# Reading a minibinder against YbeY, one side chain at a time

The target is the endoribonuclease YbeY from Helicobacter.

Target sequence: MLEFENLSKQDIESEGFEKIYHEMFSLYKPQALCMPILELLIVDSKSIQELNRIHRNQNTPTDVLSFPLEVDFTQENRQVIGSVVINIQCAKEVALKQGHSIECELQLLFIHGLLHIFGFDHERDSGEQRVQEEYWITKFNLPESLIIRSQR

Starting binder sequence: QSLEEMLELLRALRREGVEDLDEKADRLKARFPGLSEEEVPKIVFMFFRQYARSVREERRRARRERGEPNQ

A model of the two together, with the target as the first chain:
């Protein structure tokens, strides 16, 4: 289940993110007894930079931060799997530069952060996370500009 | 116990107009010098998450008091 917290002044619909989380969770955790809560926070650049500095996230860019939690998928009670925090200013700037909507860029960043929640970055293989990103970008019909960016 | 005191400090700082998360972290460490470098970020993020939820709940309460459907 997605908990969506928009602390920005931008109007943002949560439905697209709910669909993304549901489909990604279903693929990666098909045997889980309960779908845990994933928190998505949309924040300004100052807030995410402060969080990044405080937490000393060494492998997370300042456009998105992921805060994974340990979850026991054999439990039926609802747990929190983690949080994804997205910088609205970065999303606006990239969307303008690439010529796609802010919502598309936010969804691209959310997929990136959610893959980190599912532990792909922890394998330290530079190709595996990119393959997953390309799959989901294609499946959700998102712009190919992120695919080109990820391959670079 | 100790966690509730730390969260109350952060709430008090917010009420005083301190919005900078970096300043909240510094004040937390100064007030509770036994906190490890790993604990301070976790407590600050926990407070930030609680604040975000409280904003959402206040918006939902305000809409109910006006007779509007929940969105």
């Amino acid at each position: 289940m997605l908990e969506f917290e928009n602390l920005s002044k931008q109007d943002i619909e949560s439905e697209g993110f709910e669909k993304i989380y549901h489909e990604m969770f279903s693929l990666y955790k098909p045997q889980a007894l309960c779908m845990p809560i994933l928190e998505l926070l949309i924040v300004d650049s100052k807030s995410i930079q402060e969080l990044n500095r405080i937490h000393r996230n060494q492998n997370t860019p300042t456009d998105v931060l992921s805060f994974p939690l340990e979850v026991d998928f054999t439990q039926e009670n609802r747990q929190v799997i983690g949080s994804v925090v997205i910088n609205i200013q970065c999303a606006k700037e990239v969307a303008l530069k690439q010529g796609h909507s802010i919502e598309c860029e936010l969804q691209l960043l959310f997929i990136h952060g959610l893959l980190h929640i599912f532990g792909f970055d922890h394998e330290r293989d530079s190709g595996e996370q990119r393959v997953q990103e390309e799959y989901w970008i294609t499946k959700f019909n998102l712009p190919e500009s992120l695919i080109i960016r990820s391959q670079r | 116990q100790s966690l509730e005191e730390m969260l109350e400090l952060l709430r008090a700082l917010r009420r005083e107009g301190v919005e900078d998360l970096d300043e909240k972290a510094d004040r937390l460490k100064a007030r509770f010098p036994g906190l490890s470098e790993e604990e301070v970020p976790k407590i600050v993020f926990m407070f930030f998450r609680q604040y975000a939820r409280s904003v959402r709940e206040e918006r939902r309460r305000a809409r109910r008091e006006r007779g509007e459907p929940n969105q």

All structures and binding changes described here are computational predictions rather than experimental observations.

## 1. What does serine do in place of the binder's D20?

D20->S comes out far ahead of the starting design in the prediction. The aspartate sits in a binder loop, close to the like charge of target E50, whereas serine makes a hydrogen bond to that glutamate. Trading repulsion for a hydrogen bond probably explains the gain. This variant becomes the reference, the best design so far, on which each new edit is made and judged.

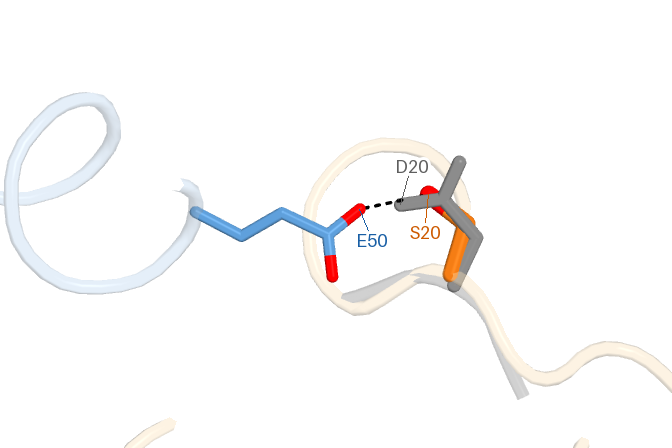
D20->S beside target E50, with the old side chain in gray, the new one in orange and the target in blue. Dashes in these pictures mark polar contacts in a single prediction; the text follows the consensus of the predictions, so the two can differ.

## 2. What happens when the binder's P41 becomes glycine?

With P41->G, predicted binding is essentially unchanged, and the reference keeps proline. In helix 3, the proline ring rests against target I54 and H55. Glycine gives up that packing, while backbone hydrogen bonds appear from G41 to target H55 and from binder D22 to target E50. The losses and gains may cancel.

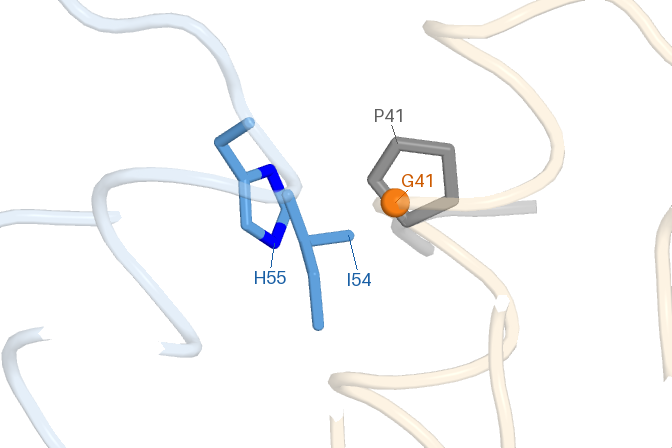
P41->G with target I54 and H55.

## 3. Does the charge on the binder's D22 matter?

D22->N finishes about level in the prediction and is not kept. This helix 2 aspartate lies against target E50, a like charge, but also forms a salt bridge with target R53. Asparagine stays against E50 and makes a backbone hydrogen bond to it. Removing a repulsion and an attraction together plausibly leaves little net effect.

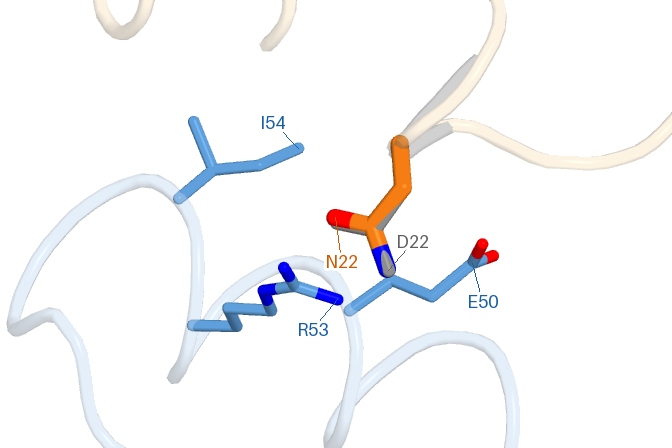
D22->N with target E50, R53 and I54.

## 4. How does leucine fare at binder position 41?

P41->L is much less likely to bind, by the model, so proline stays. Leucine retains the contacts with target I54 and H55 and also reaches target F67. Touching more residues does not guarantee a better fit: the extra bulk may keep helix 3 from settling against the target.

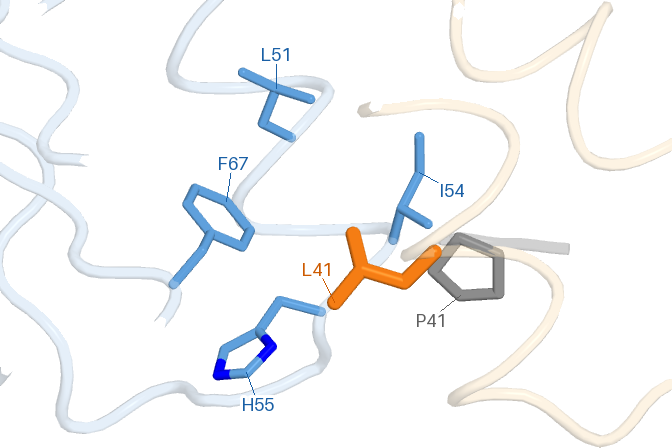
P41->L among target L51, I54, H55 and F67.

## 5. What does isoleucine do at the same position?

Predicted binding is sharply reduced by P41->I, and the edit is dropped. Where proline lies against target I54 and H55, isoleucine has no contacts that can be trusted, because the model cannot place this binder reliably. A large side chain that branches next to the backbone may be hard to accommodate here.

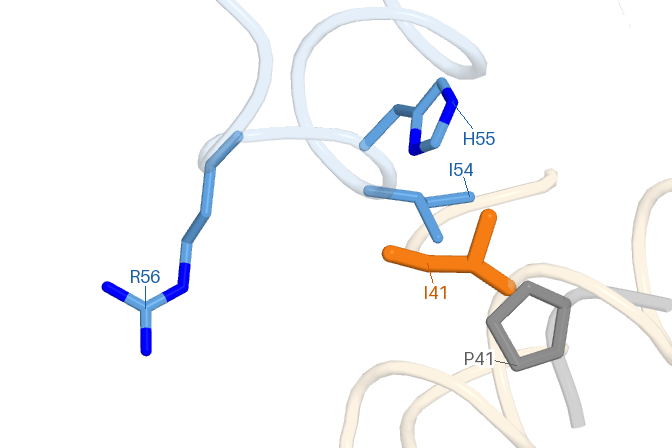
P41->I with target I54, H55 and R56.

## 6. What if the binder's D22 becomes leucine?

D22->L improves predicted binding and joins the reference. The salt bridge to target R53 goes, as does the like charge beside target E50, and leucine lies across target E50, R53 and I54. Since neutral asparagine makes little difference, the benefit probably comes from nonpolar packing. Even glutamate and arginine have hydrocarbon stretches that a leucine can lean on.

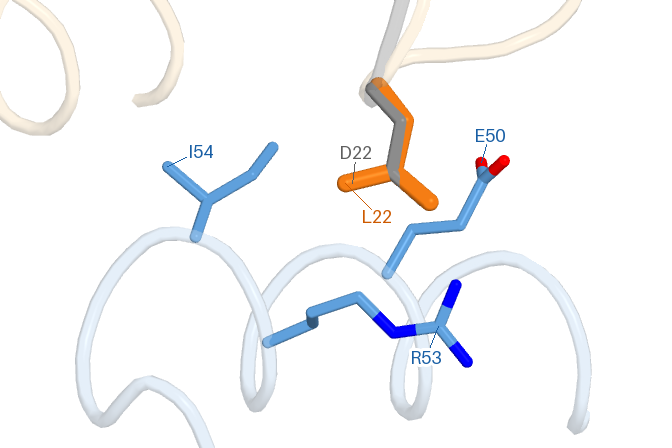
D22->L with target E50, R53 and I54.

## 7. How does alanine compare with proline at binder position 41?

P41->A comes out ahead in the prediction and is carried forward alongside S20 and L22. In this background, both proline and alanine touch target I54 and H55 and make a backbone hydrogen bond to H55, so the contacts do not explain the gain. One reading is that alanine suits a helix better than proline, keeps the packing that glycine loses, and avoids the bulk of leucine and isoleucine.

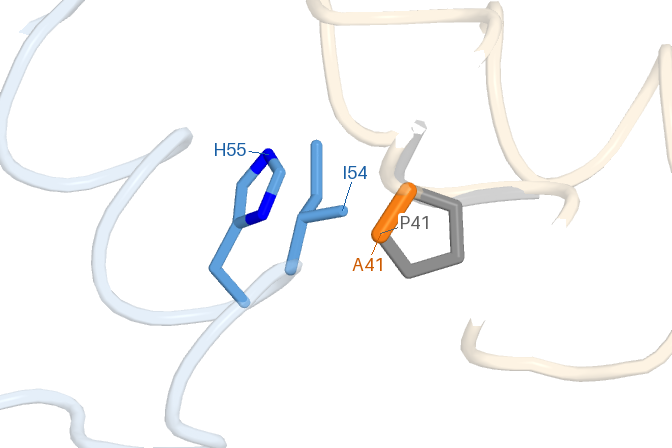
P41->A with target I54 and H55.

## 8. What does methionine do in place of the binder's A52?

A52->M falls far behind in the prediction and is set aside. Alanine, on helix 3, sits against target E5 and L7, and methionine extends to target L41 and V43 as well. Elsewhere, binder F45 gains contact with target L41, and binder R56 and R59 form hydrogen bonds to the backbone of target F4 and L7, respectively.

Binder F48, however, loses its contacts with target L7 and L41. Methionine seems to compete for the surface that this ring covers, at a cost the new contacts do not repay.

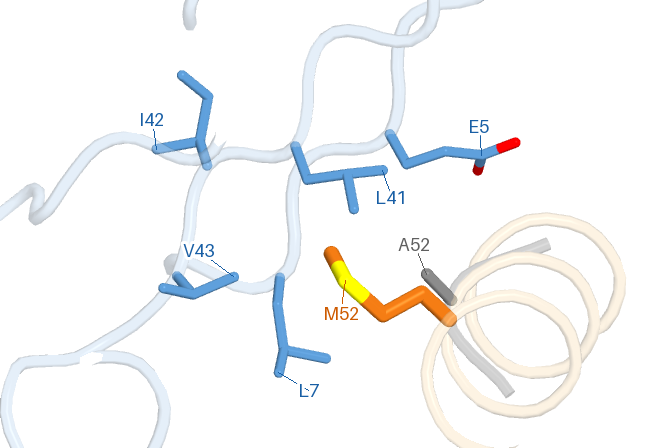
A52->M with target E5, L7, L41, I42 and V43.

## 9. What happens when the binder's Y51 becomes asparagine?

By the model, Y51->N is less likely to bind, and tyrosine remains. This helix 3 residue only grazes target L7, while asparagine makes no consistent contact. So small a contact hardly explains the drop, and asparagine's weaker preference for helices may contribute.

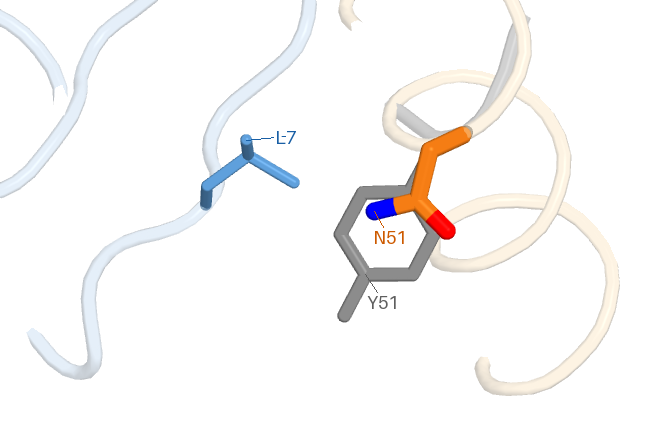
Y51->N near target L7.

## 10. What does glutamate do in place of the binder's F47?

F47->E leaves predicted binding about where it is, and the reference stands. Neither side chain keeps up any contact with the target from this spot on helix 3, which probably explains why such a large chemical change is tolerated.

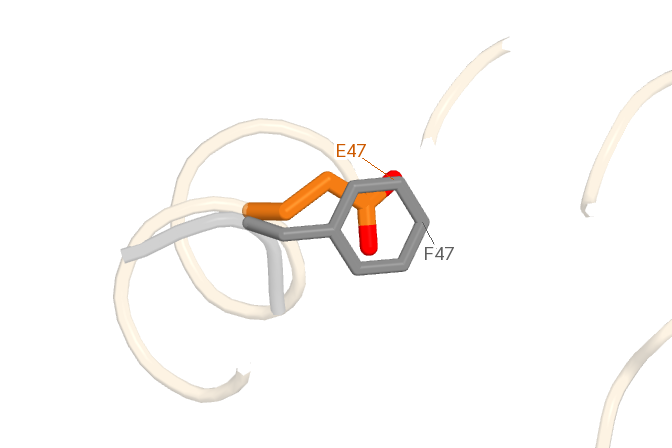
F47->E, with no target residue near enough to draw.

## 11. What does reversing the charge of the binder's K42 do?

The model finds K42->D about as likely to bind as the reference, so it is not adopted. Lysine and aspartate each just brush target H55. Charge appears to matter little at this peripheral helix 3 position.

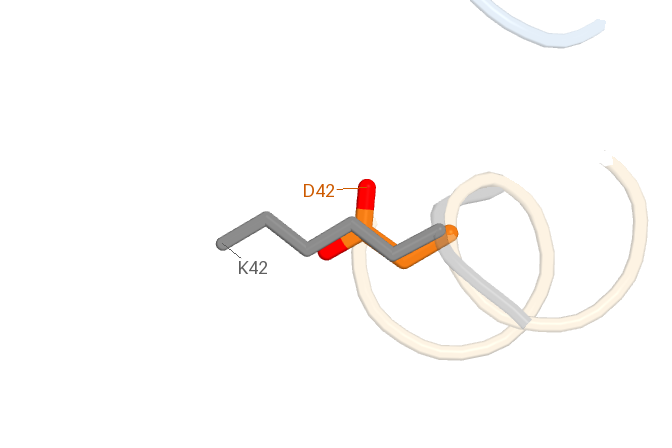
K42->D, with no target residue close enough to be shown.

## 12. How does isoleucine compare with the binder's L21?

L21->I greatly reduces predicted binding, and leucine is retained. From helix 2, both isomers contact target E50 and L51 and make a backbone hydrogen bond to E50. Isoleucine also touches target S47, so lost contacts are not the explanation. Its branch nearer the backbone may strain the helix or disturb the neighboring binder S20.

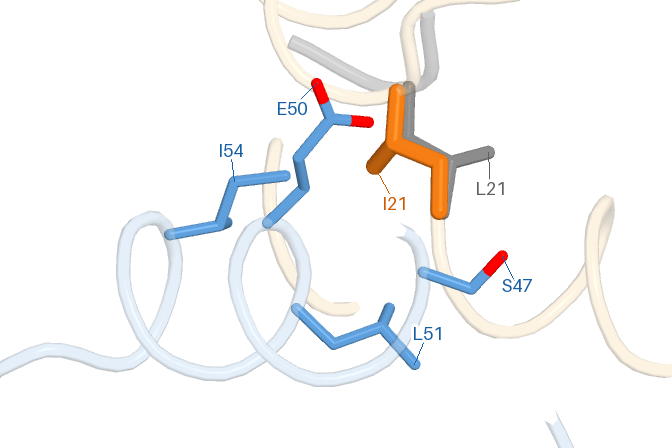
L21->I with target S47, E50, L51 and I54.

## 13. What if the binder's S20 becomes alanine?

S20->A lands far behind the reference in the prediction, so serine stays. Alanine lacks the hydroxyl that bonds to target E50, and the binder's placement becomes uncertain. Together with the aspartate result, this suggests that the loop benefits from the hydrogen bond itself, beyond simply being uncharged.

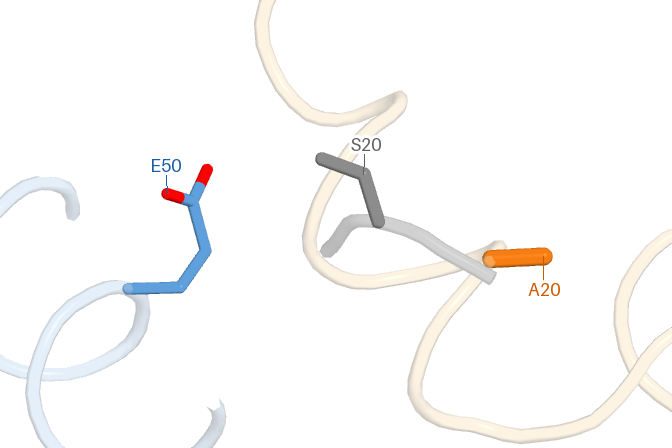
S20->A beside target E50.

## 14. What does tyrosine do in place of the binder's F45?

Predicted binding is reduced with F45->Y, which is not kept. Phenylalanine projects from helix 3 into a patch formed by target L51, H55, F67, S83 and V85. Tyrosine loses the H55 contact, holds the others and adds a hydrogen bond to S83, while binder Y51 settles against target L7. The new bond may not cover the cost of fitting a hydroxyl into a largely nonpolar site.

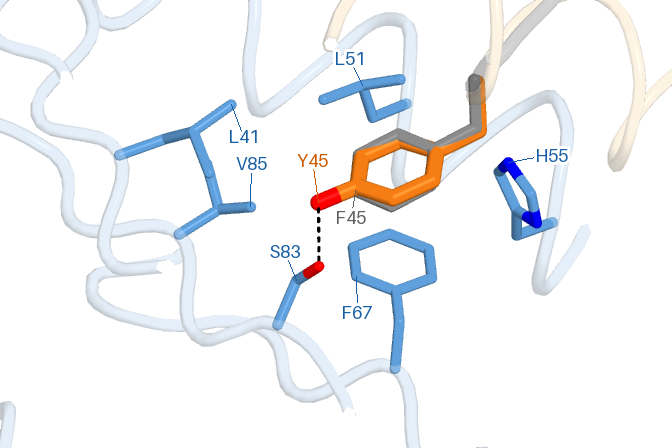
F45->Y among target L41, L51, H55, F67, S83 and V85.

## 15. How does isoleucine fare in place of the binder's F48?

F48->I makes the design much less likely to bind, by the model, and is discarded. This helix 3 ring spans target L7, L41, V43, S47 and L51, and with isoleucine no dependable arrangement of the complex emerges. Although hydrophobic, isoleucine probably lacks the reach and flat face to cover that surface.

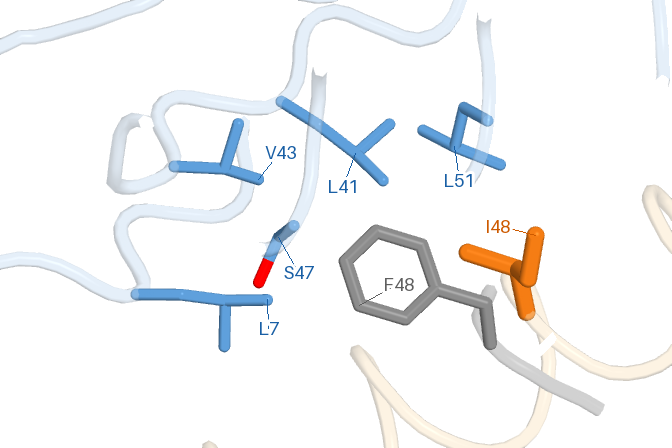
F48->I with target L7, L41, V43, S47 and L51.

## 16. What happens with glutamine at binder position 45?

F45->Q comes out far behind in the prediction, leaving the reference as it is. The ring that contacts target L51, F67 and V85 is gone, and the model is unsure where the binder sits. A flexible polar amide is presumably a poor partner for those nonpolar side chains.

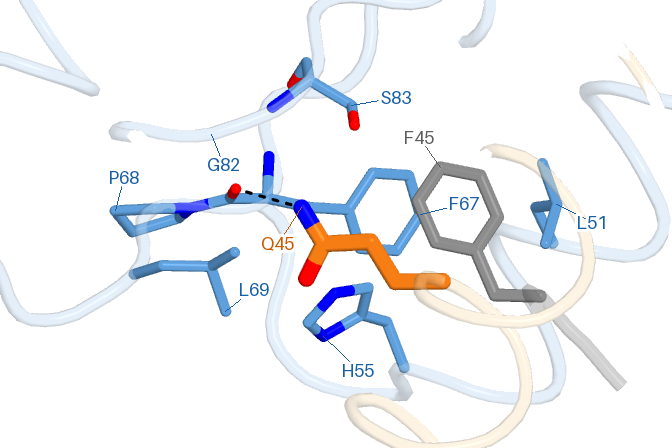
F45->Q with target residues including L51, H55, F67 and S83.

## 17. What does aspartate do at that position?

With F45->D, predicted binding is strongly reduced, and phenylalanine stays. No reliable binding geometry is found, so the explanation rests on chemistry. Aspartate is probably too short to replace the ring against target L51, F67 and V85, and burying its charge there would be costly.

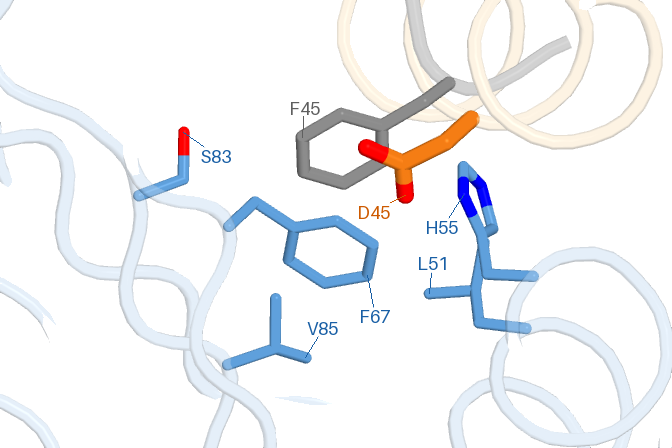
F45->D laid onto the reference's pose, with target L51, H55, F67, S83 and V85.

## What does this target want from a binder?

The best design overall carries D20->S/D22->L/P41->A. It comes out far ahead of the start in the prediction, and its interface is modelled with confidence.

Final binder sequence: QSLEEMLELLRALRREGVESLLEKADRLKARFPGLSEEEVAKIVFMFFRQYARSVREERRRARRERGEPNQ

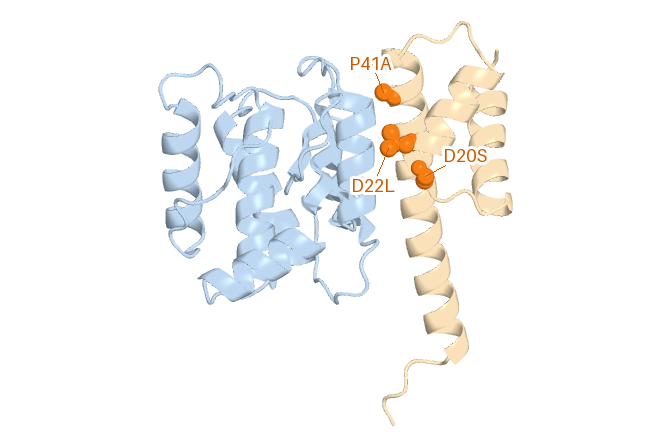
The final complex, with the target in pale blue, the binder in pale orange and the side chains that differ from the start as orange spheres.

The predictions favor an interface built around phenylalanines at binder positions 45 and 48. F45 meets the patch around target L51, F67 and V85, where tyrosine does worse and glutamine and aspartate do far worse. F48 covers the adjoining surface around target L7, L41 and V43, where isoleucine is a poor substitute.

Along the target helix bearing E50 and I54, the model prefers a small hydrogen bond donor, serine, at binder position 20, followed by leucines at 21 and 22. It favors alanine at binder positions 41 and 52. Leucine or isoleucine at 41, methionine at 52 and isoleucine at 21 all carry large predicted penalties.

Binder R49, R53 and R56 form modelled salt bridges with the acidic patch of target E3, E5 and E39, though no variant tests their worth. Binder positions 42 and 47 each tolerate an acidic residue, but the predictions argue against aspartate at 20 or 45, and against adding bulk where an alanine already meets the target.